Nanobody variants against carbon monoxide dehydrogenase subunit G

The starting design is a 124-residue nanobody that sits against carbon monoxide dehydrogenase subunit G from Bacillaceae, using CDR2, CDR3 and part of its framework. All structures and effects on binding here are computer predictions, not measurements.

Target sequence: MKINYEYTFGLPRNIVWKYLMDKVVLRKAIPGCRTFVERSKGVYEAEVEISIGPLQDVFTLEIRIDHLKPPSSYRMYMKGKGNVGEINGTADMLLQELGSSTIVNCLAEAQVSGALALLGQRILESGAKKILDSFFQTVEKEIKGTIYQTRKSGR

Starting design: EVQLVESGGRLVRTGGSLRLSCAASGFTFRSYVMGWFRQAPGKEREVVAAISPVDGTTWHADFVKGRFTISRDNAKNTVYLQMNSLKPEDTAVYYCAAFGDDPGGGGGEYFAYWGQGTQVTVSS

The predicted pose of the binder on its target:
Amino acid sequence: MKINYEYTFGLPRNIVWKYLMDKVVLRKAIPGCRTFVERSKGVYEAEVEISIGPLQDVFTLEIRIDHLKPPSSYRMYMKGKGNVGEINGTADMLLQELGSSTIVNCLAEAQVSGALALLGQRILESGAKKILDSFFQTVEKEIKGTIYQTRKSGR
Amino acid sequence: EVQLVESGGRLVRTGGSLRLSCAASGFTFRSYVMGWFRQAPGKEREVVAAISPVDGTTWHADFVKGRFTISRDNAKNTVYLQMNSLKPEDTAVYYCAAFGDDPGGGGGEYFAYWGQGTQVTVSS
Repeated sequence: MKINYEYTFGLPRNIVWKYLMDKVVLRKAIPGCRTFVERSKGVYEAEVEISIGPLQDVFTLEIRIDHLKPPSSYRMYMKGKGNVGEINGTADMLLQELGSSTIVNCLAEAQVSGALALLGQRILESGAKKILDSFFQTVEKEIKGTIYQTRKSGR
Repeated sequence: EVQLVESGGRLVRTGGSLRLSCAASGFTFRSYVMGWFRQAPGKEREVVAAISPVDGTTWHADFVKGRFTISRDNAKNTVYLQMNSLKPEDTAVYYCAAFGDDPGGGGGEYFAYWGQGTQVTVSS
């Protein structure tokens, strides 16, 4: 399965980068996240409730981020295991600055097994895009919320 | 008017066997993934088994692996769940479901039809 996804932040690239690397923001932004632990720098373990089509399950995820070129690119590796199947994926993340905005491109490849594989590519892609939409929208909300709180508090 | 009607649920003893059936009408049965789901009191609904329309590939959850077998008969528009070596933990309402791509929609959308469920009770 291949996904090409794009999200535009109304924020400068260095700020977007900082918060995409922030584990507190990541914990809040991952839909269905129950637990989230950094085992070492850039290596995370999580329990996440995932719903795709009629299938709902709790997955144990191993996430590794490397090939960092701040503030512009990184690579993510993900392994997920649940009762309804397994997910193994990689994503190349690219941040491009356009004026005062940041465009994030996500080029991902994933293999799925088990009941997930029976859903077919179209349902899996739709589910993944919904998860990515929710993730990035929440990251942007968290950044903007923090900025407003800092301005109110620092006066 | 889509209908999925489950049958065969009843009380059985631990170690016993039971076969559930789900009769389907009102849609093109052979084009859909068919599945069995279950829900015990106070728990979330969980997938038990599924079967592909294309090649008949089956999947079974680990908690029923080796004990339950899903099958389908396209001529009868029926999906089955053979349940062997039943345990008290298998006590639940069992639901039949049909799901797949939305035939009239854009890619990635899907829809599902659900039956009303059949009660399986496994006594000690």

Numbering is sequential along each chain, with no antibody scheme applied. In the binder's framework, Phe37 covers target Pro54 and Leu55, and Val47 also meets Leu55. In CDR2, Trp59 lies against target Asn83, Val84, Gly114 and Ala115. CDR3 spans the target's Gly53–Pro54 loop and the helical residues Leu119, Arg122 and Ile123. Each design is made from, and compared with, the best so far, which I call the template.

1. The first design has arginine in place of Asp101, a CDR3 residue resting against target Arg122. This is predicted to impair binding severely. The variant has no reliable pose, but the likely problem is that a positive side chain now faces another positive one.

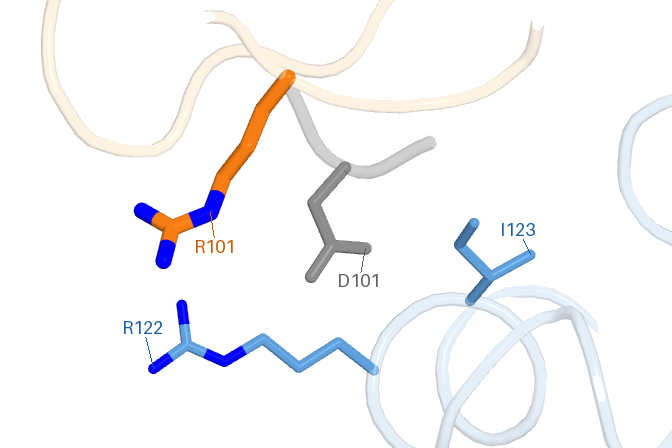
Arginine in place of Asp101, overlaid on the earlier pose near target Arg122 and Ile123, with the old side chain gray, the new one orange and target residues blue. The close-ups each come from a single predicted structure, whose polar contacts are dashed; the text counts only contacts that most of the models share.

2. Next is leucine in place of Trp59, whose ring covers target Asn83, Val84, Gly114 and Ala115. Relative to the template, predicted binding deteriorates sharply. No dependable placement emerges. Leucine is hydrophobic too, but presumably cannot span this patch as a broad, flat indole does.

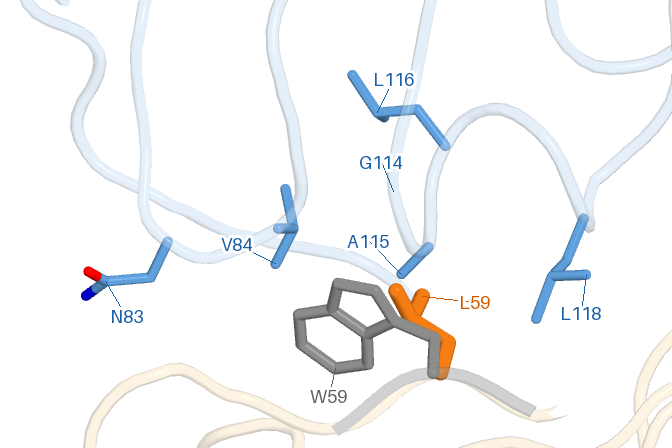
Leucine in place of Trp59, overlaid on the earlier pose near target Asn83, Val84, Gly114 and Ala115.

3. This design combines valine in place of Thr57, isoleucine in place of Gly108 and histidine in place of Tyr110. In CDR2, Thr57 grazes target Leu118. In CDR3, the Gly108 backbone hydrogen-bonds to target Ser126, and Tyr110 touches target Gly53, Pro54 and Ile123. Modelled binding is about level with the template. Ile108 meets target Arg122, Ile123 and Ser126, and binder Phe111 reaches Ile123, while His110 has no lasting contact. Gains and losses may cancel, and the edits are not kept.

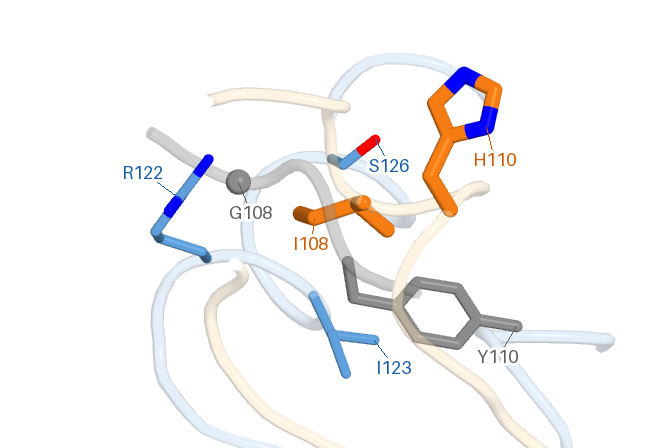
Isoleucine in place of Gly108 and histidine in place of Tyr110 near target Arg122, Ile123 and Ser126, with the old binder overlaid on the new pose.

4. Here the only edit is leucine in place of Gly108, whose backbone bonds to target Ser126. The prediction is essentially unchanged binding, so the template stays. The hydrogen bond survives, though binder Phe99 loses target Leu119. A contact made through the backbone plausibly leaves some freedom in the side chain.

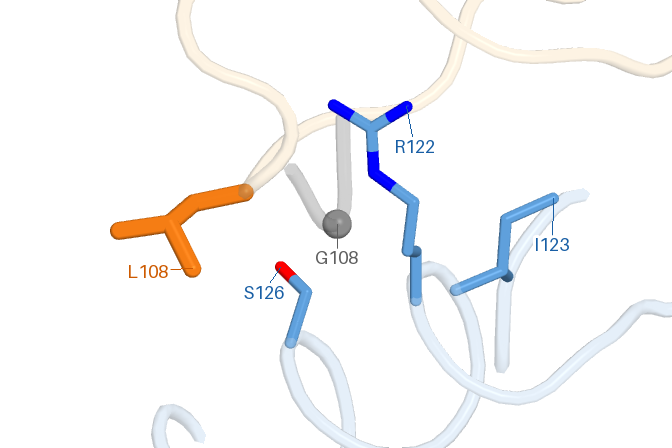
Leucine in place of Gly108, with target Arg122, Ile123 and Ser126.

5. Now come valine in place of Ile51, tyrosine in place of Phe99 and tyrosine in place of Glu109. Ile51 in CDR2 only brushes target Leu118. In CDR3, Phe99 sits against target Pro54 and Leu119, and Glu109 has no stable partner. The variant is expected to fall far short of the template, and its pose is uncertain. An added hydroxyl at position 99 may suit those nonpolar neighbors poorly, but the blame cannot be assigned to one edit.

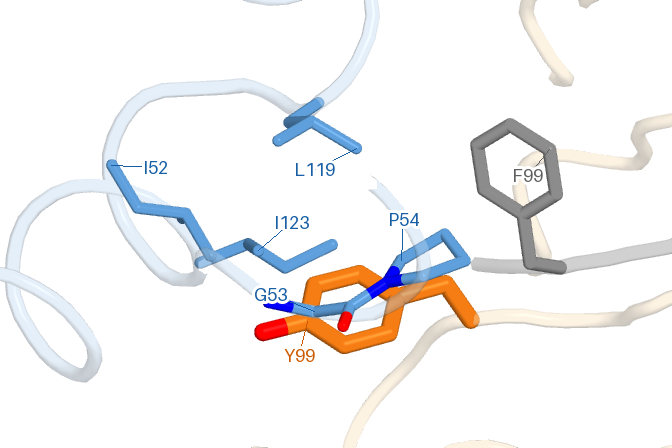
Tyrosine in place of Phe99, with target Gly53, Pro54, Leu119 and Ile123.

6. This design puts glutamate in place of Ala112, a CDR3 residue with no consistent target contact. The edit is predicted to improve binding, and this design becomes the template. Glu112 reaches target Pro54, while the bond from binder Gly108 to target Ser126 disappears. The gain may come from the longer side chain laying its methylene groups against the proline ring.

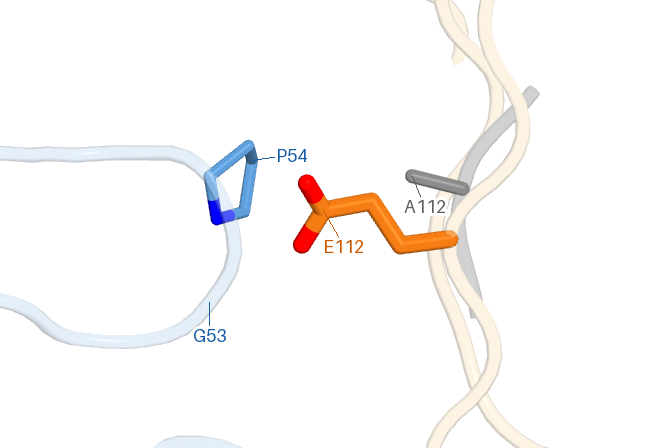
Glutamate in place of Ala112, with target Gly53 and Pro54.

7. With Glu112 carried forward, the edit is glycine in place of Ser52, a CDR2 residue at the fringe of target Leu118. Predicted binding stays about the same, and the template keeps serine. Glycine is just as marginal a contact, which suggests the hydroxyl contributes little.

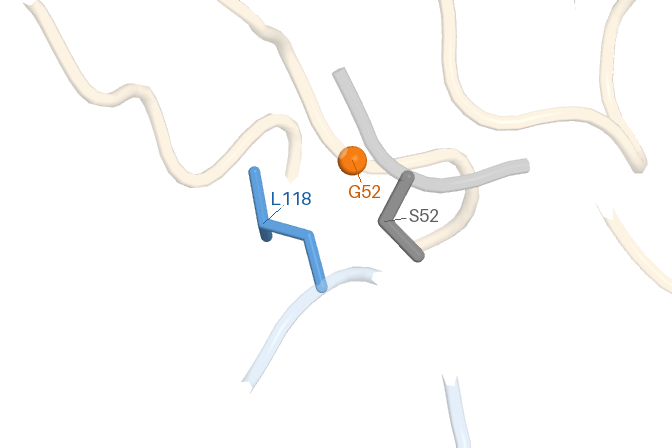
Glycine in place of Ser52, with target Leu118.

8. Next comes tryptophan in place of Gly100, which skims target Ile123 from CDR3. Computed binding is down against the template. Trp100 finds no steady partner, and the template's salt bridge between binder Asp101 and target Arg122 is lost. The bulky residue may reshape the loop without adding any packing in return.

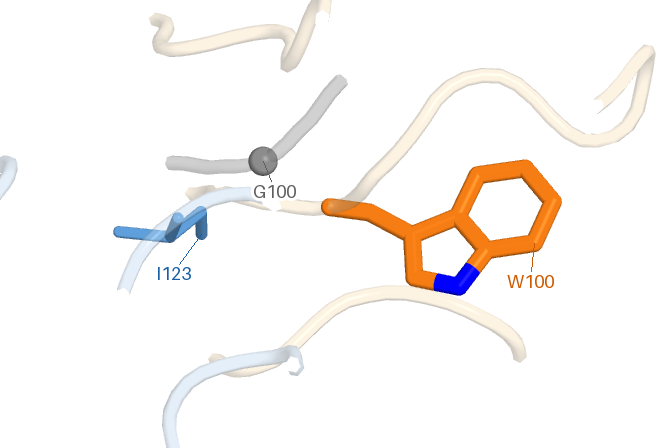
Tryptophan in place of Gly100, with target Ile123.

9. Leucine in place of Trp59 returns, now on the Glu112 template, where the indole touches target Val84, Gly114 and Ala115. The prediction is much weaker binding. Again the binder cannot be placed with confidence, so the apparent need for a large ring holds in both backgrounds.

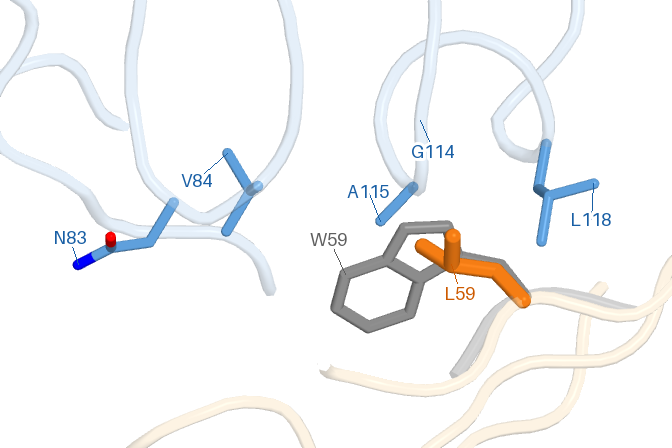
Leucine in place of Trp59, with target Asn83, Val84, Gly114 and Ala115.

10. This design has tyrosine in place of Trp59, over the same patch of target Val84, Gly114 and Ala115. It is expected to fall short of the template. Tyr59 keeps Gly114 and Ala115 and hydrogen-bonds to the backbone of target Asn83, but gives up Val84. The predicted order of tryptophan, then tyrosine, then leucine suggests that aromatic area matters more here than an extra hydrogen bond.

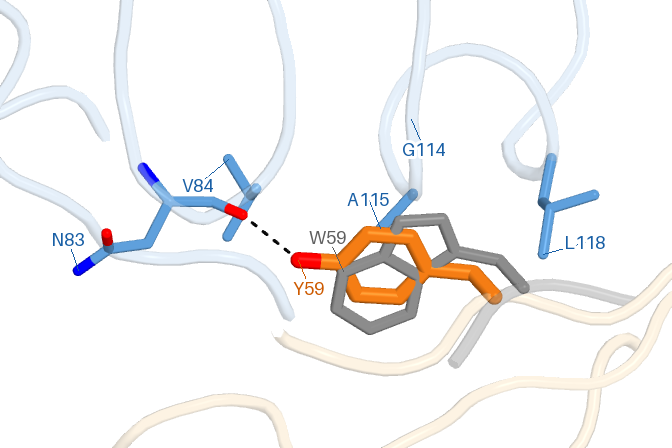
Tyrosine in place of Trp59, with target Asn83, Val84, Gly114 and Ala115.

11. The edits here are tyrosine in place of Val33, phenylalanine in place of Thr57 and glycine in place of Tyr110. In the template, Val33 of CDR1 and Thr57 both lean on target Leu118, while Tyr110 contacts target Gly53 and Ile123. The combination is predicted to impair binding greatly, and it yields no trustworthy pose. The new rings could crowd Leu118, and glycine removes a packing side chain, but these effects cannot be separated.

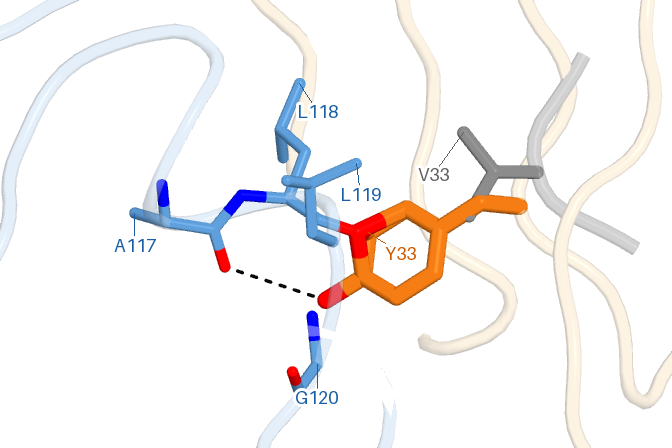
Tyrosine in place of Val33, with target Ala117, Leu118, Leu119 and Gly120.

12. Now take serine in place of Val33, the CDR1 side chain against target Leu118. Predicted binding improves, making this the template. Ser33 hydrogen-bonds to the Leu118 backbone, and binder Phe99 gains contact with that leucine. Binder Asp101 trades its salt bridge to target Arg122 for contact with Gly120 and a hydrogen bond to the Gln121 backbone. Binder Thr57 and Tyr110 let go of target Leu118 and Gly53, respectively. A small hydroxyl side chain likely satisfies a backbone group that valine cannot, letting nearby residues resettle.

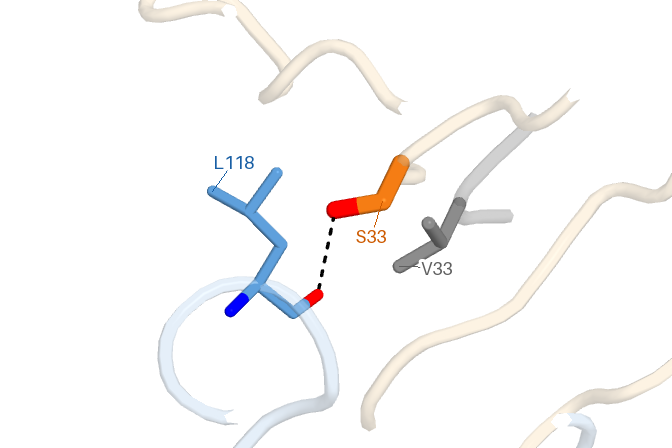
Serine in place of Val33, with target Leu118.

13. On top of Ser33 and Glu112 come glycine in place of Ser52, serine in place of Asp102 and serine in place of Phe111. Ser52 grazes target Leu118; in CDR3, Asp102 has no regular contact and Phe111 scarcely reaches target Ile123. Modelled binding is up, and all three edits enter the template. Gly52 remains peripheral and neither new serine holds the target. Binder Tyr110 regains target Gly53 as Glu112 leaves it, and binder Asp101 stops packing against target Gln121. These contacts do not explain the gain, and glycine alone was neutral on an earlier template.

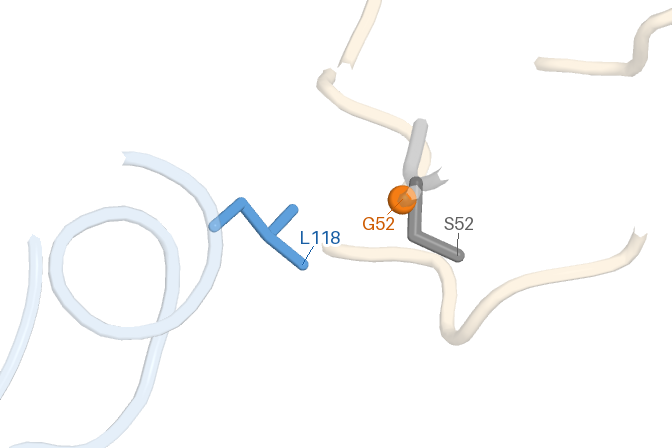
Glycine in place of Ser52, with target Leu118.

14. This design has tyrosine in place of Asp101, which still lies against target Arg122. The prediction is far weaker binding than the template's. Tyr101 touches Arg122 and Ile123 and bonds to the Arg122 backbone, but binder Ser33 and Phe99 lose their packing against target Leu118, which Thr57 picks up. Together with the arginine result, this suggests that a short acidic residue fits here and larger ones disturb the interface.

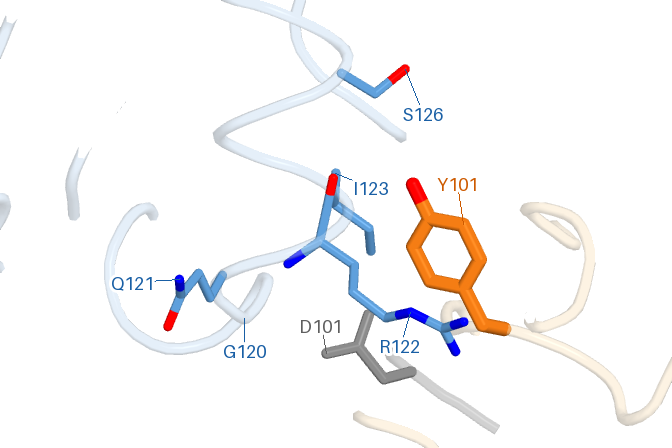
Tyrosine in place of Asp101, with target Gly120, Gln121, Arg122 and Ile123.

15. Here the edit is arginine in place of Gly52, which hardly contacts target Leu118. The variant is expected to bind far less well than the template. Arg52 presses against Leu118, while binder Ser33 loses its packing there. Since serine and glycine are both tolerated, the long, charged side chain probably intrudes on a spot suited to small residues.

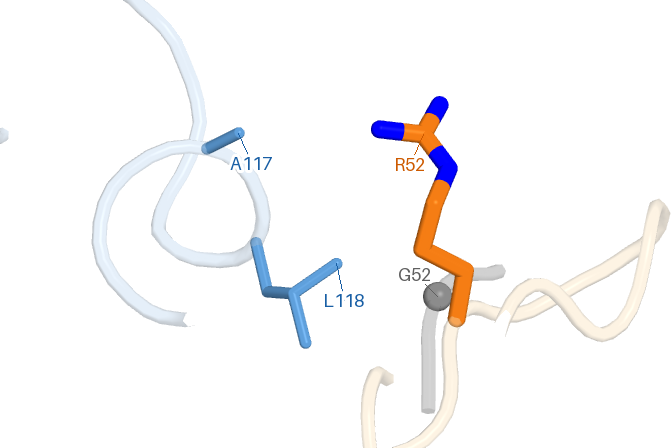
Arginine in place of Gly52, with target Ala117 and Leu118.

The best overall is design 13, which carries Ser33, Gly52, Ser102, Ser111 and Glu112. It is predicted to bind far better than the start, with a confidently modelled interface.

Its sequence: EVQLVESGGRLVRTGGSLRLSCAASGFTFRSYSMGWFRQAPGKEREVVAAIGPVDGTTWHADFVKGRFTISRDNAKNTVYLQMNSLKPEDTAVYYCAAFGDSPGGGGGEYSEYWGQGTQVTVSS

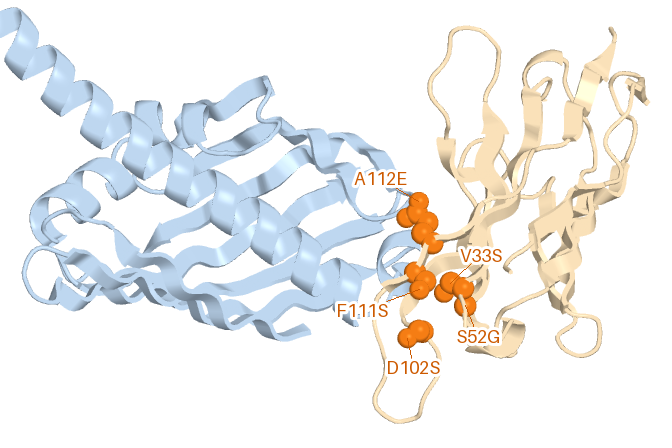
The whole final complex, with the target pale blue, the binder pale orange and side chains that differ from the start as orange spheres.

For this target, the predictions favor nonpolar packing around its Pro54 and Leu55, supplied by binder Phe37, Val47, Phe99 and Trp114, with Glu112 long enough to join in. They favor tryptophan at binder position 59 over target Val84, Gly114 and Ala115, a small hydrogen-bonding residue at 33 for the target's Leu118 backbone, and aspartate at 101 beside target Arg122. Binder Tyr110 bridges target Gly53 and Ile123, and binder Glu44 hydrogen-bonds to target Gln56, though neither is tested alone. Position 108, whose backbone bonds to target Arg122 in the best design, appears tolerant. On the binder, the predictions argue against shrinking Trp59, putting arginine or tyrosine at 101, and adding bulk at 52 or 100.